# Substitutions in a minibinder against an integron gene cassette protein

The target was an integron gene cassette protein from Desulfovibrionaceae.

Target sequence: MNDIRITATLSLDEKHPDDAYLDFNLSVDGQYLHEVNVYVDPVALVTSSTISGEFFIYTCDCGNPACQGIDDGVVISHTPDSVIWRLKNPISWPTDEPRPDWAHDAEFTFSKANYVQQVATSLDHAKRLVKGFRPSNKIWVGPDLTIEGLLALEMPMHGGFFVPEPDEYAVH

Starting minibinder: NHRQWKKDDPAGYRRFVQDRLAGFQRQLREAEAEYERLVAAGAPKAEVRAARHEVLKYQYFVMVDEGFLARHP

Predicted structure:
């Protein structure tokens, strides 16, 4: 079983100290699956905890994954006890270094309990960070997400994913 | 980064998104035409499925940028 870790962080804007940014950080087996800082979408994470499909877990702070060269979502499948990630075209990778075997066609299998716990725990932490910050209306939480939307986000899911057409990934 | 650009120059960022949307709309039309061509030709299922995935991808990119412009008139 692979290990997923998700943390939430709040950082201040250097130029506008009343402004803050909420970001989610995600690693698999202790490694980030991307070269650059991308937006990790909490709505896609929550939705993927219960629904199989293709999700832009990784995207851009503009809201459009194409900006980061992300052409494919993460294909996410559920079994009774596990969550399986498949990355056909892994997220940006440095052109000048050896790629690990998983960087071309990656598959990770997480225990469902750990996946759900990491999503739920990081979401609860993010909500506490947002509630504790003053002034609370100056926190960027996502390109298409409001503070109210984040606080209303619950397990299980709502929206925020690229829905696949392939029957081989869909749950019917 | 785009979240800072949007804050610093909202009008310039809006124009950037408008231009990008036009590009995605062209790519969507091309992806739709290719999908229709492959279906009409009776192409292998894998090729048809890949072409449909391209259509869905550009539909999503268009939807994201249209949504941004709708929220920032």
């Amino acid at each position: 079983m692979n290990d997923i870790r998700i943390t939430a962080t709040l950082s201040l804007d250097e130029k506008h100290p009343d402004d803050a940014y909420l970001d989610f950080n995600l690693s698999v087996d202790g490694q980030y699956l991307h070269e650059v800082n991308v937006y990790v979408d909490p709505v896609a994470l929550v939705t993927s905890s219960t629904i199989s499909g293709e999700f832009f877990i990784y995207t851009c702070d503009c809201g459009n994954p194409a900006c980061q060269g992300i052409d494919d979502g993460v294909v996410i499948s559920h079994t009774p006890d596990s969550v399986i990630w498949r990355l056909k075209n892994p997220i940006s990778w440095p052109t000048d270094e050896p790629r690990p075997d998983w960087a071309h066609d990656a598959e990770f299998t997480f225990s469902k309990a750990n996946y759900v716990q990491q999503v739920a725990t990081s979401l609860d932490h993010a909500k506490r960070l947002v509630k504790g910050f003053r002034p609370s209306n100056k926190i960027w939480v996502g390109p298409d997400l409001t503070i109210e939307g984040l606080l209303a986000l619950e397990m299980p899911m709502h929206g925020g994913f690229f829905v696949p057409e392939p029957d081989e990934y869909a749950v019917h | 980064n785009h979240r800072q650009w949007k804050k610093d120059d909202p009008a310039g960022y809006r124009r950037f998104v408008q231009d990008r949307l036009a590009g995605f709309q062209r790519q969507l039309r091309e992806a739709e035409a290719e999908y229709e061509r492959l279906v009409a030709a009776g192409a292998p299922k894998a090729e048809v499925r890949a072409a449909r995935h391209e259509v869905l991808k550009y539909q999503y990119f268009v939807m994201v940028d249209e949504g941004f412009l709708a929220r920032h008139p």

All structures and binding outcomes here were predicted by computation, and none was measured.

## R49->H and D65->R

With R49->H and D65->R installed in helix 3, the mutant was predicted to bind more weakly than the starting design. R49 had only grazed target P166, whereas histidine hydrogen-bonded to target E168 and lay against Y169. At binder position 65, a hydrogen bond to target N64 gave way to one with the backbone of C62, and binder R20 also left target N64. Disturbance around that asparagine may have outweighed the gains.

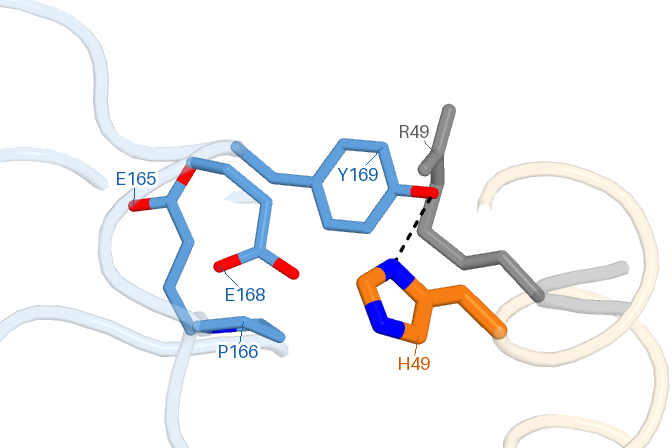
R49->H near target E165, P166, E168 and Y169, with the old side chain in gray, the new one in orange and target residues in blue. Throughout, dashed lines are the polar contacts of just the one model drawn; the discussion ignores those that don't recur across predictions.

## R71->I

The R71->I mutant's predicted affinity fell below that of the starting design. Arginine in helix 3 had formed a salt bridge with target D144, while isoleucine made no lasting contact. A short hydrocarbon cannot pair with a carboxylate, which probably explains the loss.

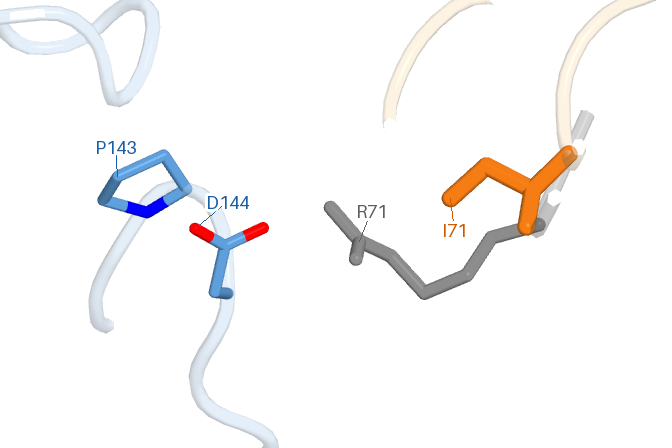
R71->I near target P143 and D144.

## N1->S

For N1->S, the predicted outcome was a gain of affinity, and this mutant became the best design so far. Both residues, at the binder's N-terminus, only brushed target D61, but binder R3 gained a backbone hydrogen bond to that aspartate. Serine often caps helices and may have settled the start of helix 1, although the same bond had appeared in the unsuccessful first mutant.

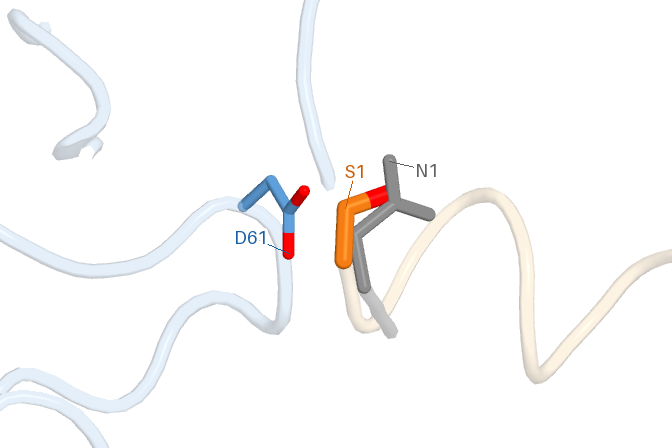
N1->S beside target D61.

## K6->M

With K6->M introduced, predicted affinity held about steady, and the substitution was not kept. Neither side chain at this helix 1 position made sustained contact with the target, consistent with the charge mattering little in this design.

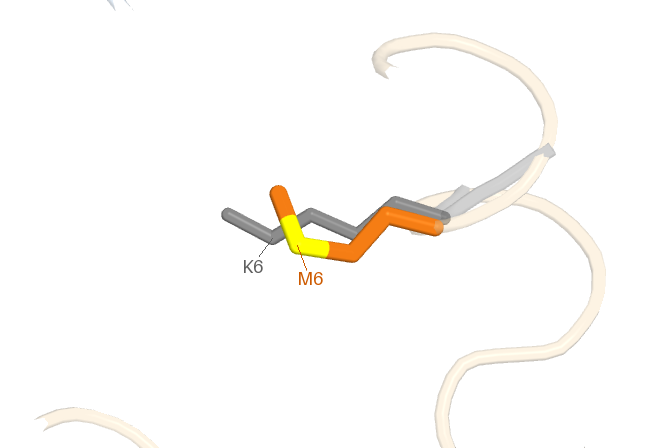
K6->M, with no target residue close enough to be drawn.

## F61->S

With F61->S installed in helix 3, the binder was predicted to be roughly equivalent to the best design so far, which retained F61. The ring had rested against target F56, N64, P65 and A66. Serine gave up that packing but preserved the backbone hydrogen bond to target N64 and added a further bond to it. The polar contact may have compensated for the missing ring.

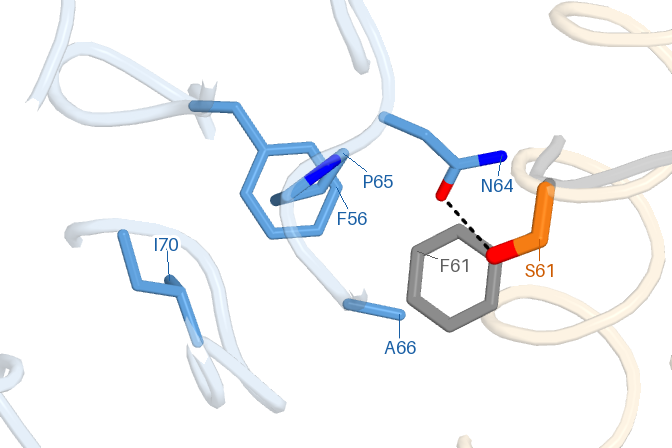
F61->S among target F56, N64, P65, A66 and I70.

## R3->Y and V64->Q

The mutant carrying R3->Y and V64->Q had a lower predicted affinity than the best design so far. In helix 1, R3 had formed salt bridges with target D23 and D61 and lain against Y21 and W140. Tyrosine kept only the W140 contact and the backbone bond to D61, and binder Q4 and K7 lost their hydrogen bonds to target Y21. In helix 3, Q64 met target G63 and N64 as valine had, making position 3 the likelier, though unproven, cause.

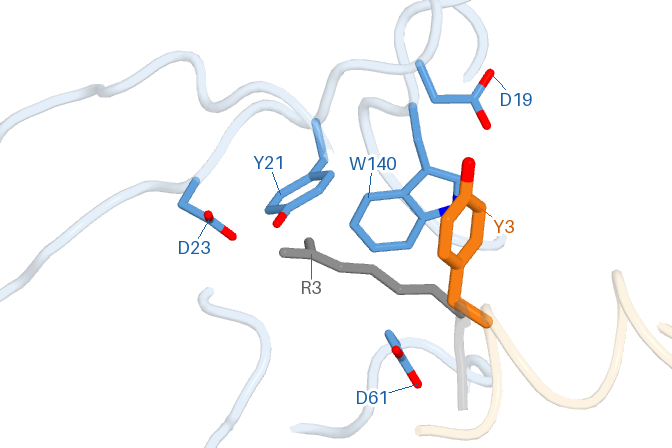
R3->Y among target D19, Y21, D23, D61 and W140.

## R3->E

For R3->E, the prediction was a loss of affinity. Glutamate still lay against target Y21 and W140 and hydrogen-bonded to the latter, but the salt bridges to target D23 and D61 disappeared. Aromatic contacts apparently could not make up for reversing the charge at this acidic site.

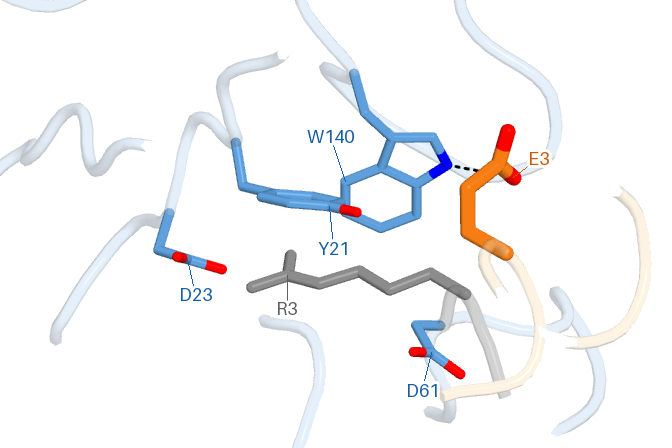
R3->E among target Y21, D23, D61 and W140.

## R3->K and K57->D

With R3->K and K57->D introduced, predicted affinity fell. Lysine preserved the charge and the packing against target Y21, D61 and W140, yet formed none of arginine's salt bridges, perhaps because it is shorter and lacks the broad guanidinium group. In helix 3, K57 had touched target D71, whereas aspartate put a negative charge near target E54 and D72. Either substitution could have been responsible.

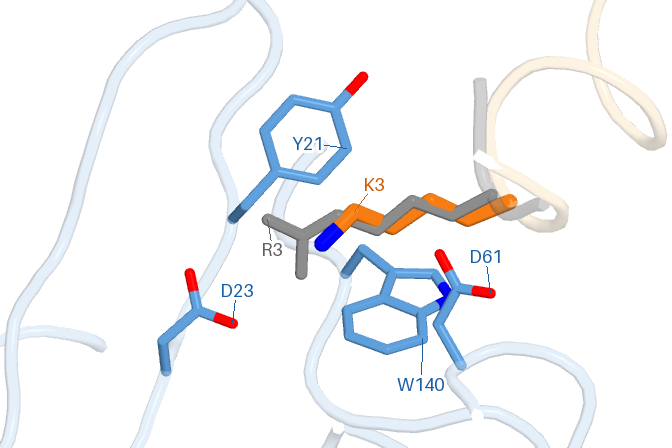
R3->K among target Y21, D23, D61 and W140.

## Q4->E and K7->R

With Q4->E and K7->R installed in helix 1, the mutant was predicted to be a superior binder, and both joined S1 in the best design so far. R7 preserved lysine's salt bridges to target D13 and D19 and its hydrogen bond to Y21, while adding a hydrogen bond to H16 and packing against W140. E4 lost glutamine's bond to target Y21 and sat near the like-charged D13. Elsewhere, binder R3 reached target Y39, and binder K6 paired with target D144. The contacts pointed to R7 as the benefit, but the substitutions were not tested separately.

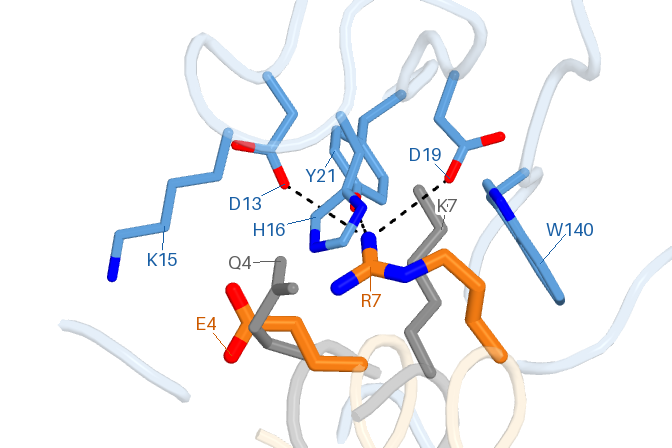
K7->R and Q4->E near target D13, K15, H16, D19, Y21 and W140.

## V48->I and G67->K

The predicted affinity of the mutant with V48->I and G67->K, both in helix 3, sank below that of the best design so far. Isoleucine lost valine's faint contact with target V171. K67 formed a salt bridge with target D144, where glycine had made no contact, but binder K6 lost its own bridge to that residue. Binder R3 and L56 also left target Y39 and V163, respectively, so the new pairing may have cost more than it added.

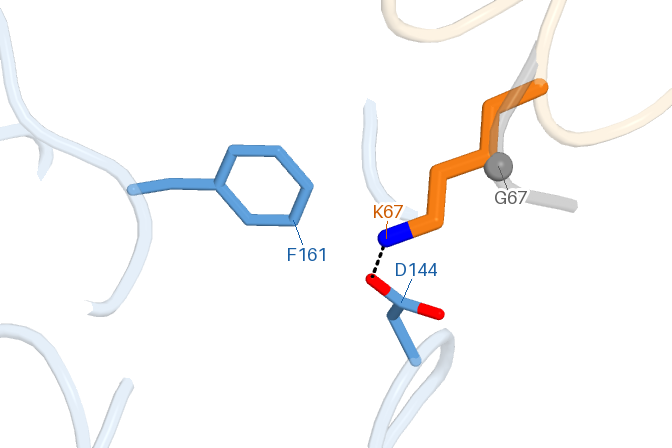
G67->K near target D144 and F161.

## D8->E and F24->M

For D8->E and F24->M together, the predicted outcome was weaker binding. Position 8 in helix 1 remained peripheral, grazing target K15 instead of H16. In helix 2, F24 had packed against target N64 and A66, which methionine hardly reached. The rigid ring may have fitted this loop edge better, although the effect was not isolated.

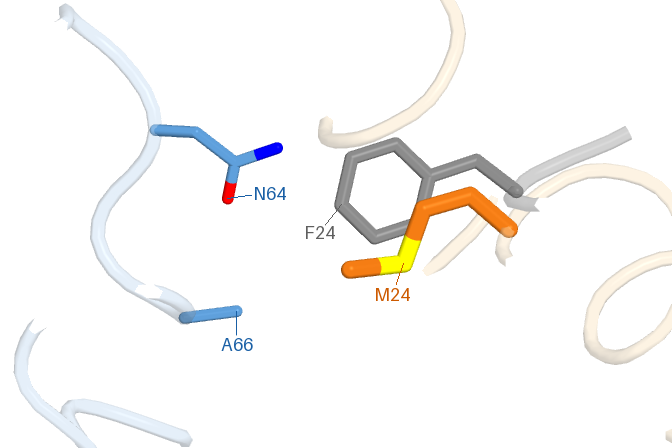
F24->M beside target N64 and A66.

## R7->Q

With R7->Q introduced, predicted affinity fell sharply. Glutamine touched target H16 and hydrogen-bonded to D19, but lost the salt bridges to D13 and D19 and the contacts with Y21 and W140. This single substitution indicated that a neutral polar group was a poor replacement for a long cation between these carboxylates.

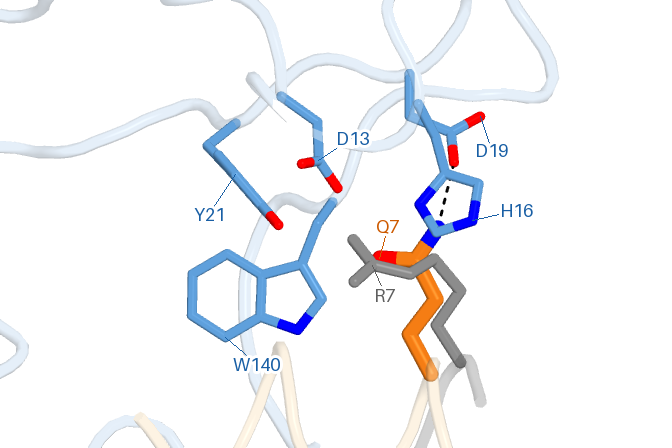
R7->Q among target D13, H16, D19, Y21 and W140.

## G67->K

With G67->K installed alone, the mutant was predicted to be an inferior binder. K67 again paired with target D144, and binder K6 again lost that partner. Binder R7 also lost its bridge to target D19, and binder R3 its contact with target Y39. The added lysine may have competed for an aspartate that was already engaged, shifting helix 1.

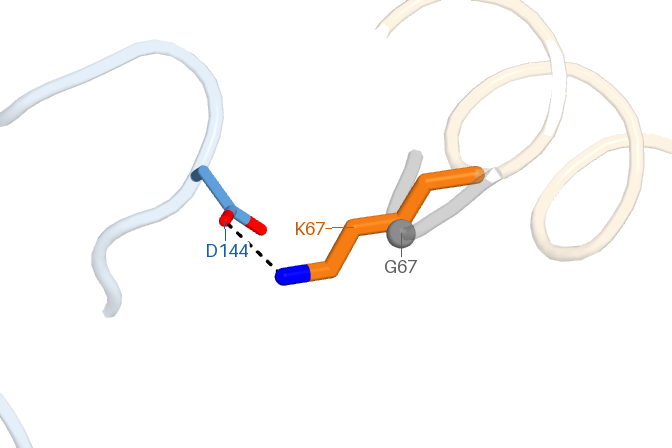
G67->K beside target D144.

## F61->W and D65->E

The mutant combining F61->W and D65->E dropped far below the best design so far in predicted affinity. Binder F61 and D65 had both hydrogen-bonded to target N64, the former through a backbone bond. Enlarging both may have crowded that loop, but the mutant could not be placed reliably on the target, so its contacts offered no explanation.

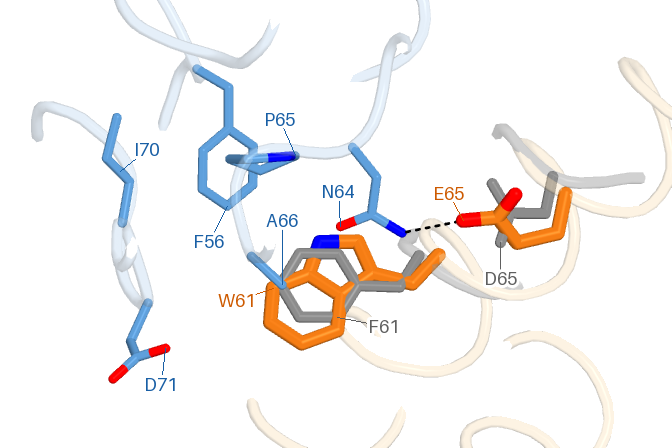
F61->W and D65->E near target F56, N64, P65, A66, I70 and D71.

## R3->L and R7->G

For R3->L with R7->G, the prediction was a large loss of affinity. Leucine lay against target Y21 and W140 but could not bridge to D23, and glycine retained none of R7's contacts. Binder H2 also lost its hold on target C60 and D61. Removing both arginines probably loosened helix 1 from the acidic surface, and glycine may have weakened the helix itself.

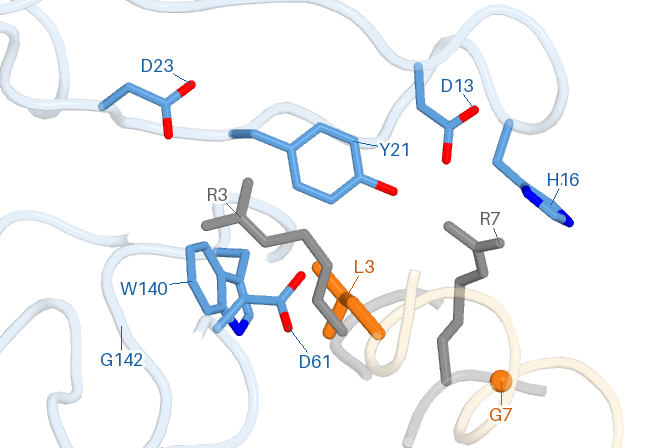
R3->L and R7->G near target D13, H16, Y21, D23, D61, W140 and G142.

## L56->R and F61->W

With L56->R and F61->W introduced in helix 3, predicted affinity declined. Leucine had packed against target V163, which arginine only skimmed. Tryptophan kept the backbone bond to target N64 and the contacts with P65 and A66, but exchanged F56 for D71. Binder F24 and H53 lost packing against target N64 and E54, respectively, suggesting that the larger side chains fitted less well.

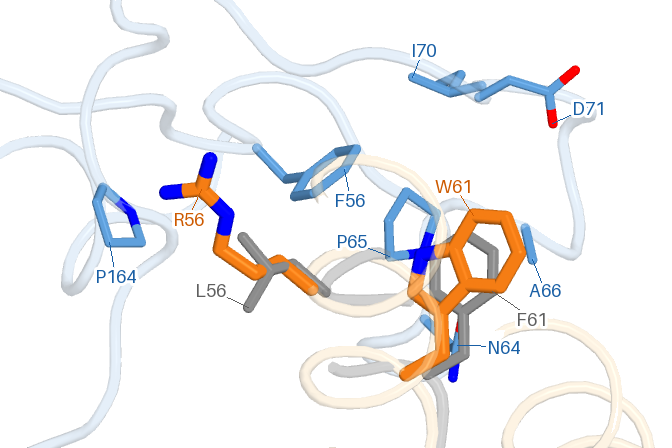
F61->W and L56->R near target F56, N64, P65, A66, I70, D71 and P164.

## S1->N and L56->R

With S1->N and L56->R installed, the mutant was predicted to bind less well than the best design so far. Position 1 still only brushed target D61, while R56 rested on target P164 in place of V163. A charged group may have suited this nonpolar patch poorly, but the return to N1 also undid an earlier predicted gain, leaving the cause unresolved.

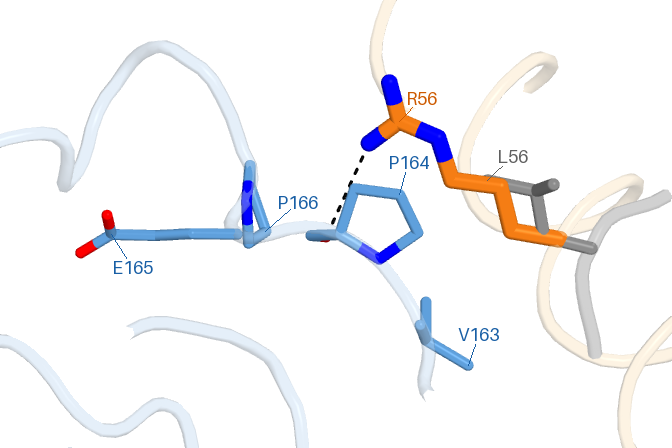
L56->R near target V163, P164, E165 and P166.

## R7->G and R49->Y

The predicted affinity of the mutant with R7->G and R49->Y fell far below that of the best design so far. Glycine again abandoned target D13, H16, D19, Y21 and W140. In helix 3, tyrosine only grazed target Y169, against which R49 had packed. Given the result for R7->Q, the loss of R7 probably dominated.

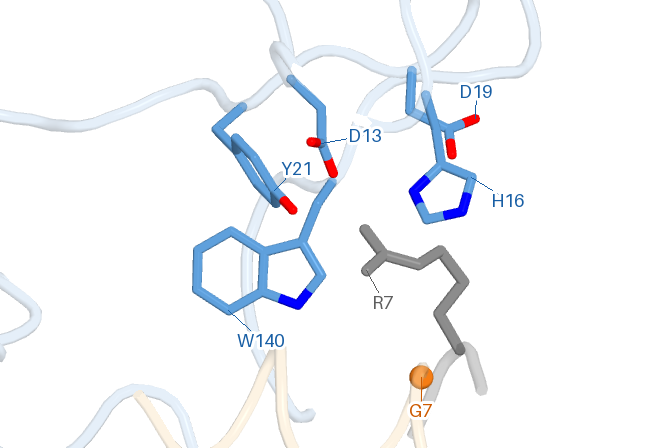
R7->G among target D13, H16, D19, Y21 and W140.

## Final design

The best design overall carried N1->S, Q4->E and K7->R. It was predicted to bind better than the starting design, with a confidently modelled interface.

Final sequence: SHREWKRDDPAGYRRFVQDRLAGFQRQLREAEAEYERLVAAGAPKAEVRAARHEVLKYQYFVMVDEGFLARHP

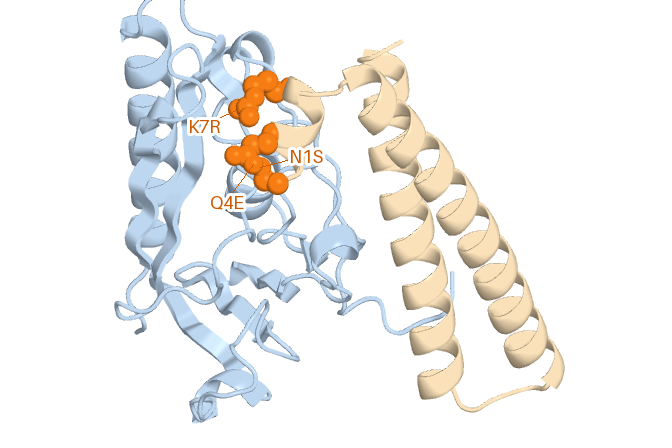
The final complex, with the target in pale blue, the binder in pale orange and the side chains that differ from the start as orange spheres.

## What the predictions favor

The predictions favored long, positive side chains facing the target's acidic and aromatic patch. Binder R7 engaged target D13, H16, D19, Y21 and W140, and every mutant that removed its charge fared far worse. Binder R3 engaged target Y21, D23, Y39 and D61, and no mutant replacing it did as well. Serine was preferred to asparagine at binder position 1, and arginine to isoleucine at position 71, opposite target D144.

Binder F24, Y60, F61, V64 and D65 covered the target's G63 to A66 segment with packing and hydrogen bonds. Position 61 tolerated serine, which kept the bonding to target N64, whereas tryptophan appeared only in mutants with weaker predicted binding. Paired substitutions gave more tentative support for keeping binder F24, D65, nonpolar L56 against target V163, and positive K57 beside target D71.

The predictions argued against neutral or acidic residues at binder position 3, an uncharged residue at 7, an acid at 57 and extra bulk around target N64. They also disfavored lysine at binder position 67, where a new salt bridge came at the expense of existing contacts.